The target is late endosomal/lysosomal adaptor and MAPK and MTOR activator 4 (LAMTOR4) from Lophotrochozoa, a subunit of the Ragulator complex.

Target sequence: MSVHGIDRIPDSLGFLVLTEDGAVISSGGQLENDETTANKITKLVHTAYKIQVTGDKKDALRRLSVILGDVIYMATVSQHKIYVSKRHYNPQEPVQA

The starting design is a 92-residue minibinder: MSKYEELLKKYKVKPESEISGDPAYLGLEFESDKNIYDIIIALKEDEVEIVIGRYEETNDDIEPLEPLKVNFPNIKEVALELAELLEEFEEN

Predicted structure:
Amino acid sequence: MSVHGIDRIPDSLGFLVLTEDGAVISSGGQLENDETTANKITKLVHTAYKIQVTGDKKDALRRLSVILGDVIYMATVSQHKIYVSKRHYNPQEPVQA
Amino acid sequence: MSKYEELLKKYKVKPESEISGDPAYLGLEFESDKNIYDIIIALKEDEVEIVIGRYEETNDDIEPLEPLKVNFPNIKEVALELAELLEEFEEN
């Protein structure tokens, strides 16, 4: 089993494994060698690190998700790497259906 | 009326279940002490909406944040920067 199991996600459309600075370590599927998406996710992560939820620098960003219509990018930050998966987005709870 | 309720009205904070179908939005999950904070930033045509939730890692209850425990000015400032980046993401 690979670290975090990102390359085994059954309905994954693609994945990226990035350094903290956004360099592509590994990629697959629709995200194979997608440096444009890697750079955009990395910029989002770095900007999100500026948030001070409680005003304490111990706040740790654990996950970032980008939802674009019926697609979701999920980024998990762990051990100085960024793990990204692209999946179909299917809302489980309609608000007022 | 609590300060939290006043802040919710000012920033148009909405329950997580009401954010759907928008062209683009960004979810952030932070850990601070023993709490998990979800921050959801949604792009609308002429505004940015911010939703903030708090829960304990071992509980799945979502409770409104106390305004004095959240650095709202910082979150708002960074959320606008994130919204700009999210628009660039959508242009792909």

The site comprises a target strand from R62 to L68, a helix face from K40 to K50, and the loop between them. The binder's second strand pairs with the target strand, and its second helix lies along the target helix. All structures and outcomes here are computed, and none is measured. Each round alters the parent, the best design so far, which is replaced only when a variant improves on it.

Introduced into the binder, F30E gives a predicted affinity that is severely compromised. The parent's F30 rests among target I51, V53 and L61, whereas the variant cannot be placed reliably on the target. Burying a carboxylate in this nonpolar patch is probably too costly.

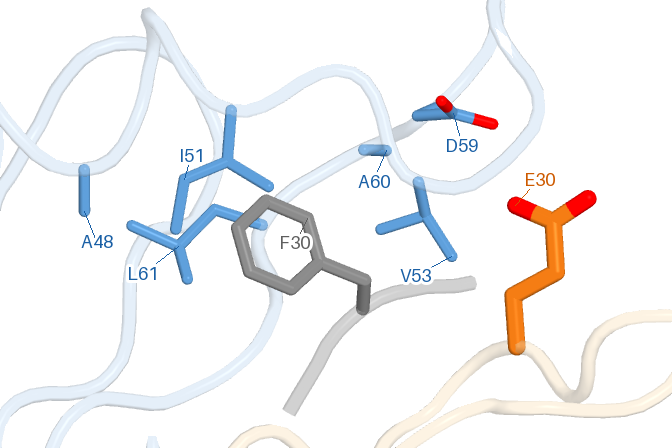
F30E, with the variant overlaid on the parent's pose, near target I51, V53 and L61; the old side chain is gray, the new one orange and target residues blue. The close-ups each come from a single predicted structure, whose polar contacts are dashed; the text counts only contacts that most of the models share.

The binder is altered by E31W, and its modelled grip is greatly loosened. E31 makes a backbone hydrogen bond with target A60 and lies against R62. W31 instead bonds to the backbone of R62 and R63, while binder N74 loses target Q52. The bulky ring seems to shift the strand pairing.

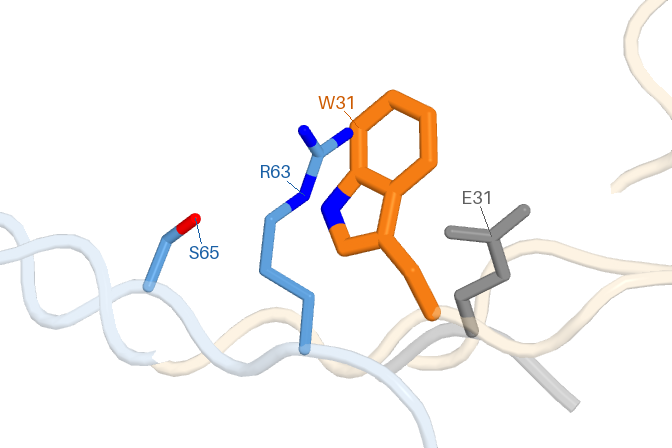
E31W beside target R63 and S65, with the parent overlaid on the new pose.

Following A24G, predicted binding is reduced. A24 only grazes target I67 and L68. G24 adds a backbone hydrogen bond to I67, but binder L82 loses target A48. Glycine's flexibility may cost more than the new bond returns.

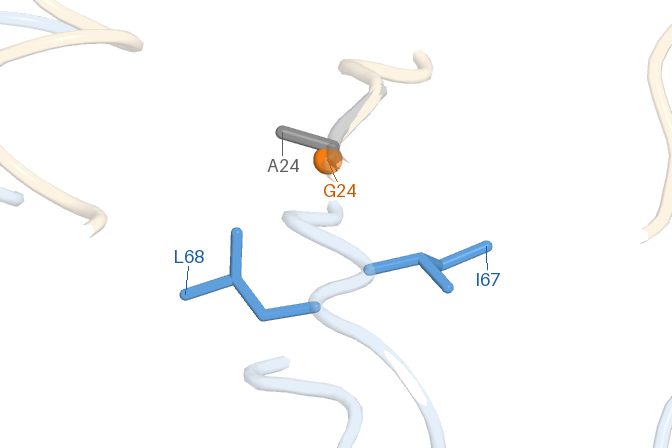
A24G beside target I67 and L68.

Together, E57D and V70Q give a computed affinity that is essentially conserved. The shorter D57 gives up a salt bridge to target R62, Q70 loses a glancing contact with target V53, and binder S32 drops its hydrogen bonds to target T54 and D59. These contacts appear dispensable.

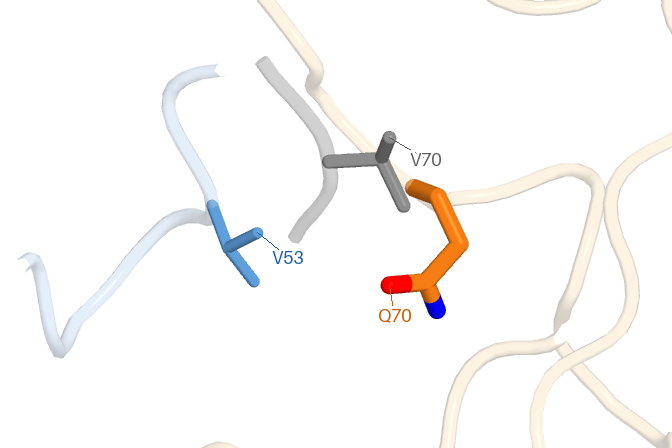
V70Q beside target V53.

With E18W, the binder's predicted grip stays much as it was. Neither side chain at this loop position holds a lasting contact with the target, so the large ring seems to add nothing useful. A new backbone bond between binder N71 and target T54 brings no evident benefit.

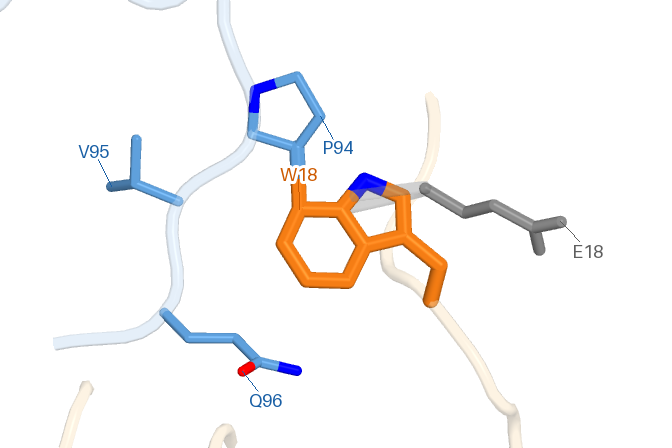
E18W with target P94, V95 and Q96.

Following S17G and L86P, modelled binding is reduced. Position 17 stays clear of the target, and P86 trades light contacts with target L44 and V66 for one with L68. Binder L82, L85 and F89 lose target A48, T47 and V66, respectively. Proline lacks the amide hydrogen a helix needs and may distort this one, though its effect is not separated from that of S17G.

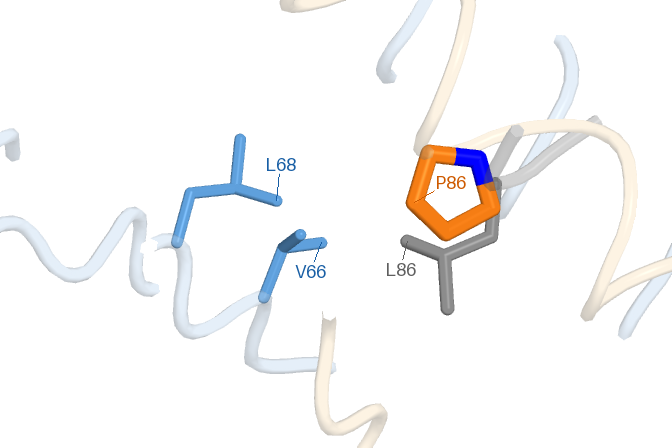
L86P beside target V66 and L68.

Introduced together, Y25I and I36V leave the predicted affinity about the same. I25 keeps both the backbone bond and the side-chain contact with target I67, but cannot hydrogen bond to target Y89. V36 loses a marginal contact with target R62. The tyrosine hydroxyl appears unnecessary.

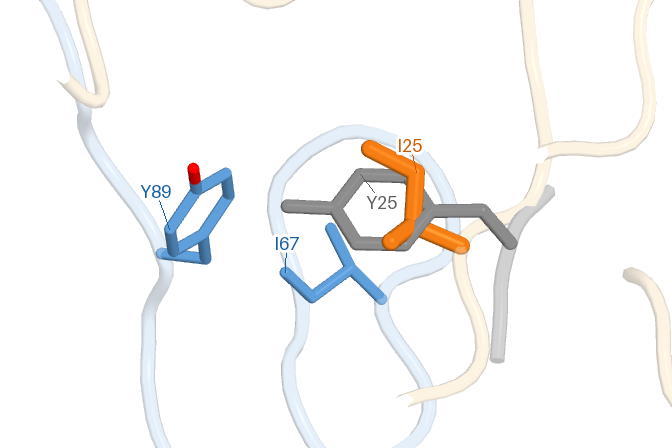
Y25I beside target I67 and Y89.

The binder is altered by G27D, and its computed grip hardly changes. The backbone bond to target S65 survives, while binder L26 moves from target L64 to V66. Position 27 seems to contribute through its main chain, with room for a small charged side chain.

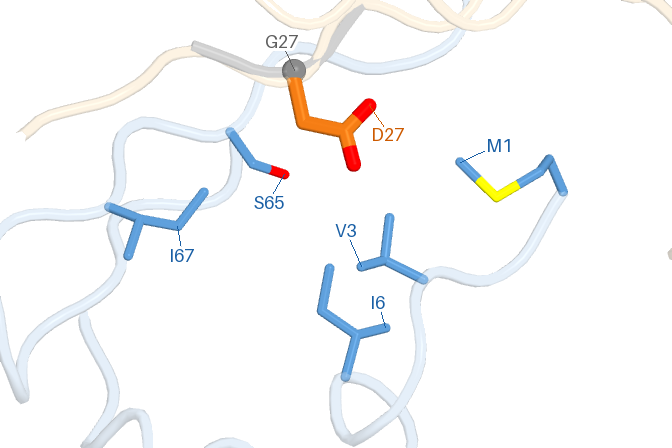
G27D with target M1, V3, I6, S65 and I67.

Following E31S and K69I, predicted binding is essentially unaltered. S31 keeps the backbone bond to target A60 and the contact with R62, and adds a backbone bond to D59. I69 loses faint contacts with target V53 and T54. Unlike tryptophan, serine preserves the A60 pairing, which may matter more than the charge at position 31.

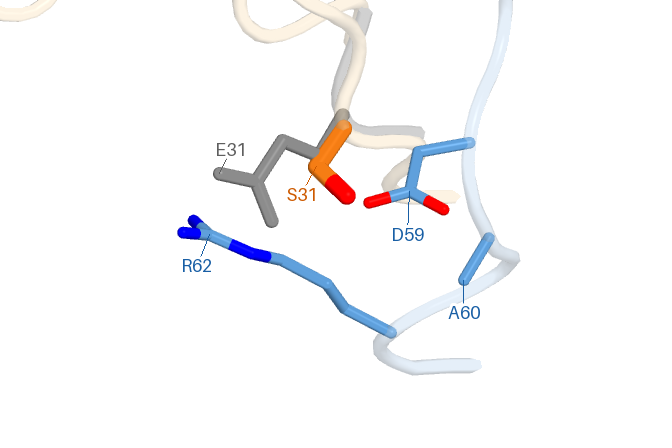
E31S beside target D59, A60 and R62.

The substitution L82I compromises the modelled affinity. L82 reaches target L44, T47 and A48, but I82 reaches only T47, which binder L85 now loses. Isoleucine branches closer to the backbone and probably fits this helical surface less well, despite being the same size.

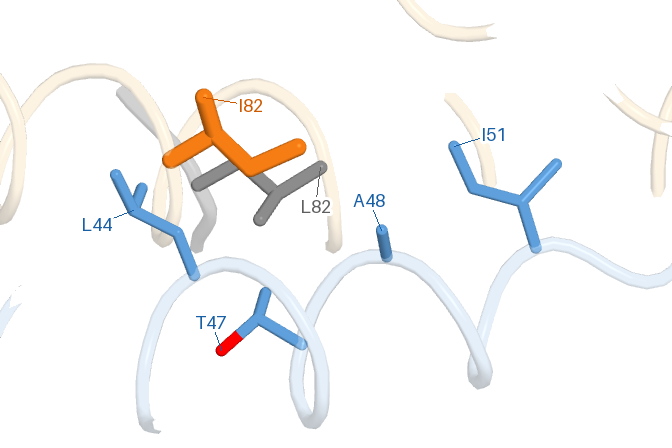
L82I with target L44, T47, A48 and I51.

With P23M and L28R, the binder's predicted grip is loosened. M23 loses a backbone bond to target G69. L28 sits among target A48, L61 and L64, whereas R28 reaches toward I51 and forms a salt bridge with D59. Binder E29 and E31 lose backbone bonds to target R63 and A60. A charge in the nonpolar core plausibly disturbs the pairing, but either substitution could contribute.

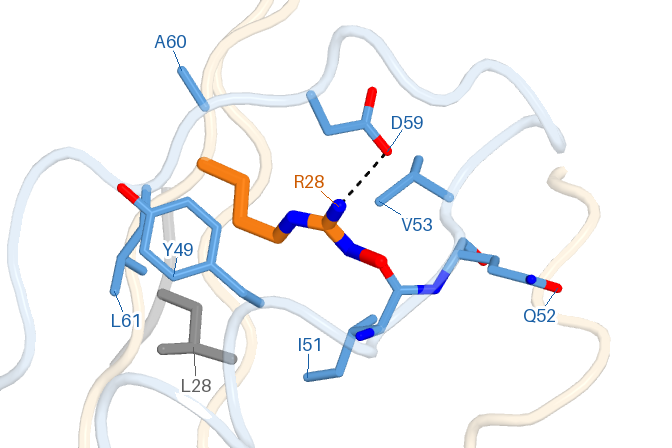
L28R near target I51, D59 and L61, with the parent overlaid on the new pose.

Following S32M and V78I, computed binding is enhanced, and this variant becomes the parent. M32 exchanges hydrogen bonds to target T54 and D59 for nonpolar contact with V53, which binder F30 and Y37 relinquish. I78 meets the same target residues as valine (T47, K50 and I51) with one more carbon, and binder N71 gains a backbone bond to T54. Fuller nonpolar coverage may explain the gain, which cannot be assigned to either substitution alone.

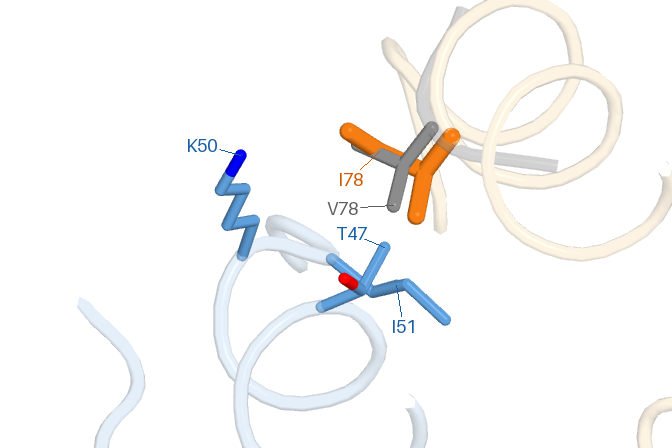
V78I beside target T47, K50 and I51.

Introduced into this parent, I36R and F72T give a predicted affinity that is severely compromised. I36 lies against target R62, while R36 brings a positive charge close to R63. T72 loses the phenylalanine's contacts with target I51 and V53, and binder M32, N71 and P73 also lose contacts with the target loop. Both repulsion and lost packing are plausible causes.

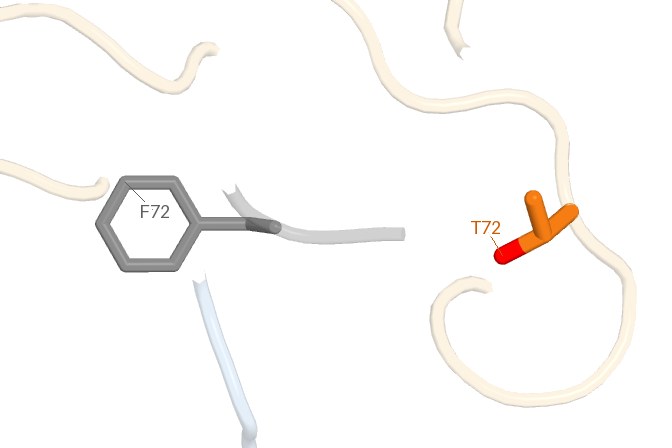
F72T, with the parent overlaid on the new pose and no target residue near enough to draw.

The binder is altered by L26H and F30Y, and its modelled grip is greatly loosened. In the parent, L26 touches target L44 and L64, and F30 touches target I51, A60 and L61. The variant has no dependable pose, perhaps because both substitutions bring polar groups into nonpolar surroundings.

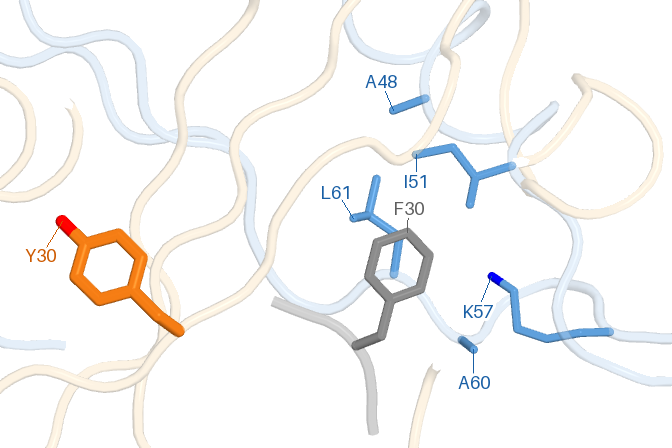
F30Y near target A48, I51 and L61, with the variant overlaid on the parent's pose.

Following F30Y alone, predicted binding is reduced. Y30 keeps target A60 and L61 and hydrogen bonds to the backbone of A48, but loses I51. As with glutamate, polarity seems unwelcome here. The drop is smaller than with the pair, suggesting that L26H does additional harm.

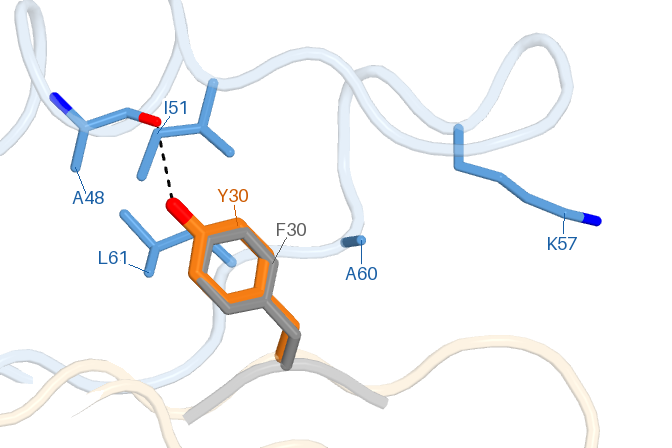
F30Y beside target A48, I51, A60 and L61.

Introduced into the binder, Y25R improves the computed affinity and is carried forward in the new parent. R25 retains the backbone bond and packing with target I67 and the hydrogen bond to Y89, and also reaches V95. Binder L26 shifts from target L64 to V66. Since the earlier I25 variant tolerates losing the Y89 bond, arginine's longer reach is the likelier source of the gain.

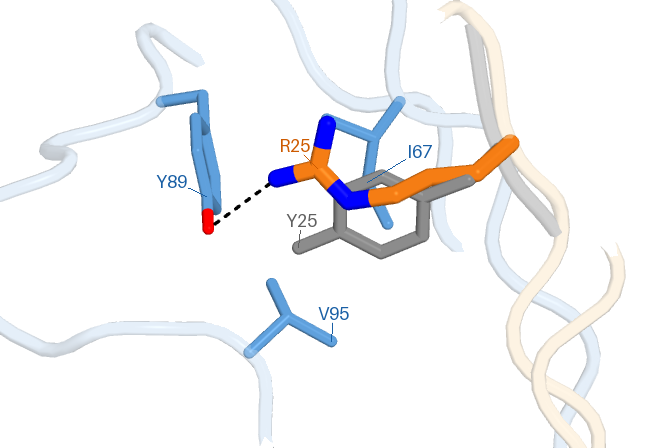
Y25R beside target I67, Y89 and V95.

With P23R, the binder's predicted grip is loosened. P23 just brushes target I67, and R23 makes only faint contacts with I67, L68 and G69. Binder R25 loses its bond to target Y89, and L26 returns from V66 to L64. Proline may hold this loop in shape, consistent with the decline in the variant carrying P23M.

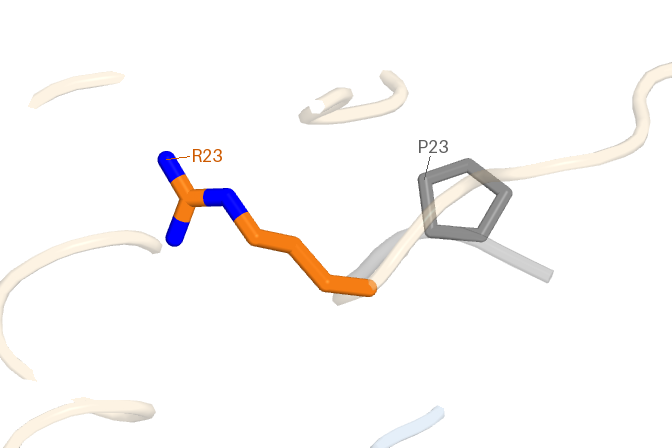
P23R, with no target residue near enough to draw.

Following F72L, modelled binding is reduced. F72 covers target I51 and V53, but L72 makes no persistent contact, and binder N71, P73 and I75 lose their holds on target T54, Q52 and I51, respectively. Threonine also fails to reach the target from here, so the large ring probably anchors this loop.

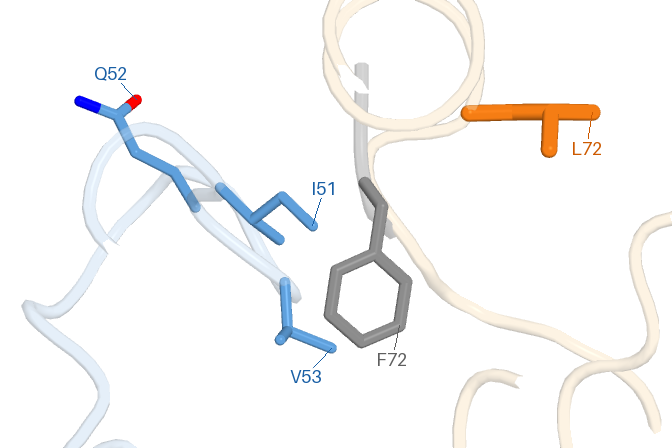
F72L with target I51, Q52 and V53.

The best design overall carries Y25R, S32M and V78I. It is predicted to bind far better than the starting design, with a confidently modelled interface.

Final sequence: MSKYEELLKKYKVKPESEISGDPARLGLEFEMDKNIYDIIIALKEDEVEIVIGRYEETNDDIEPLEPLKVNFPNIKEIALELAELLEEFEEN

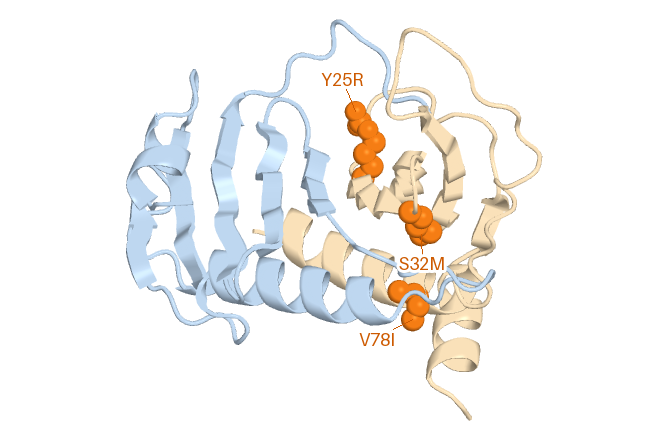
The final complex, with the target pale blue, the binder pale orange and side chains that differ from the start as orange spheres.

Against this target, the predictions favor a paired strand flanked by nonpolar packing. Binder positions 25, 27, 29 and 31 supply backbone bonds to target I67, S65, R62/R63 and A60. Position 25 does best with arginine among the residues tried, 27 accepts glycine or aspartate, and 31 suits glutamate or serine. The nonpolar side is best served by leucines at 26 and 28 and phenylalanines at 30 and 72, with M32 and I78 favored as a pair around target V53 and I51. Along the target helix, position 82 prefers leucine, while the unchanged L85 and F89 extend the packing.

The predictions disfavor polar groups at 26 and 30, tryptophan at 31, smaller side chains at 72, isoleucine at 82, and replacing P23 or putting glycine at 24. Arginine at 28 or 36 and proline at 86 also look risky, though each appears only alongside another substitution. An added hydrogen bond or salt bridge does not seem to repay lost packing or disturbed strand pairing.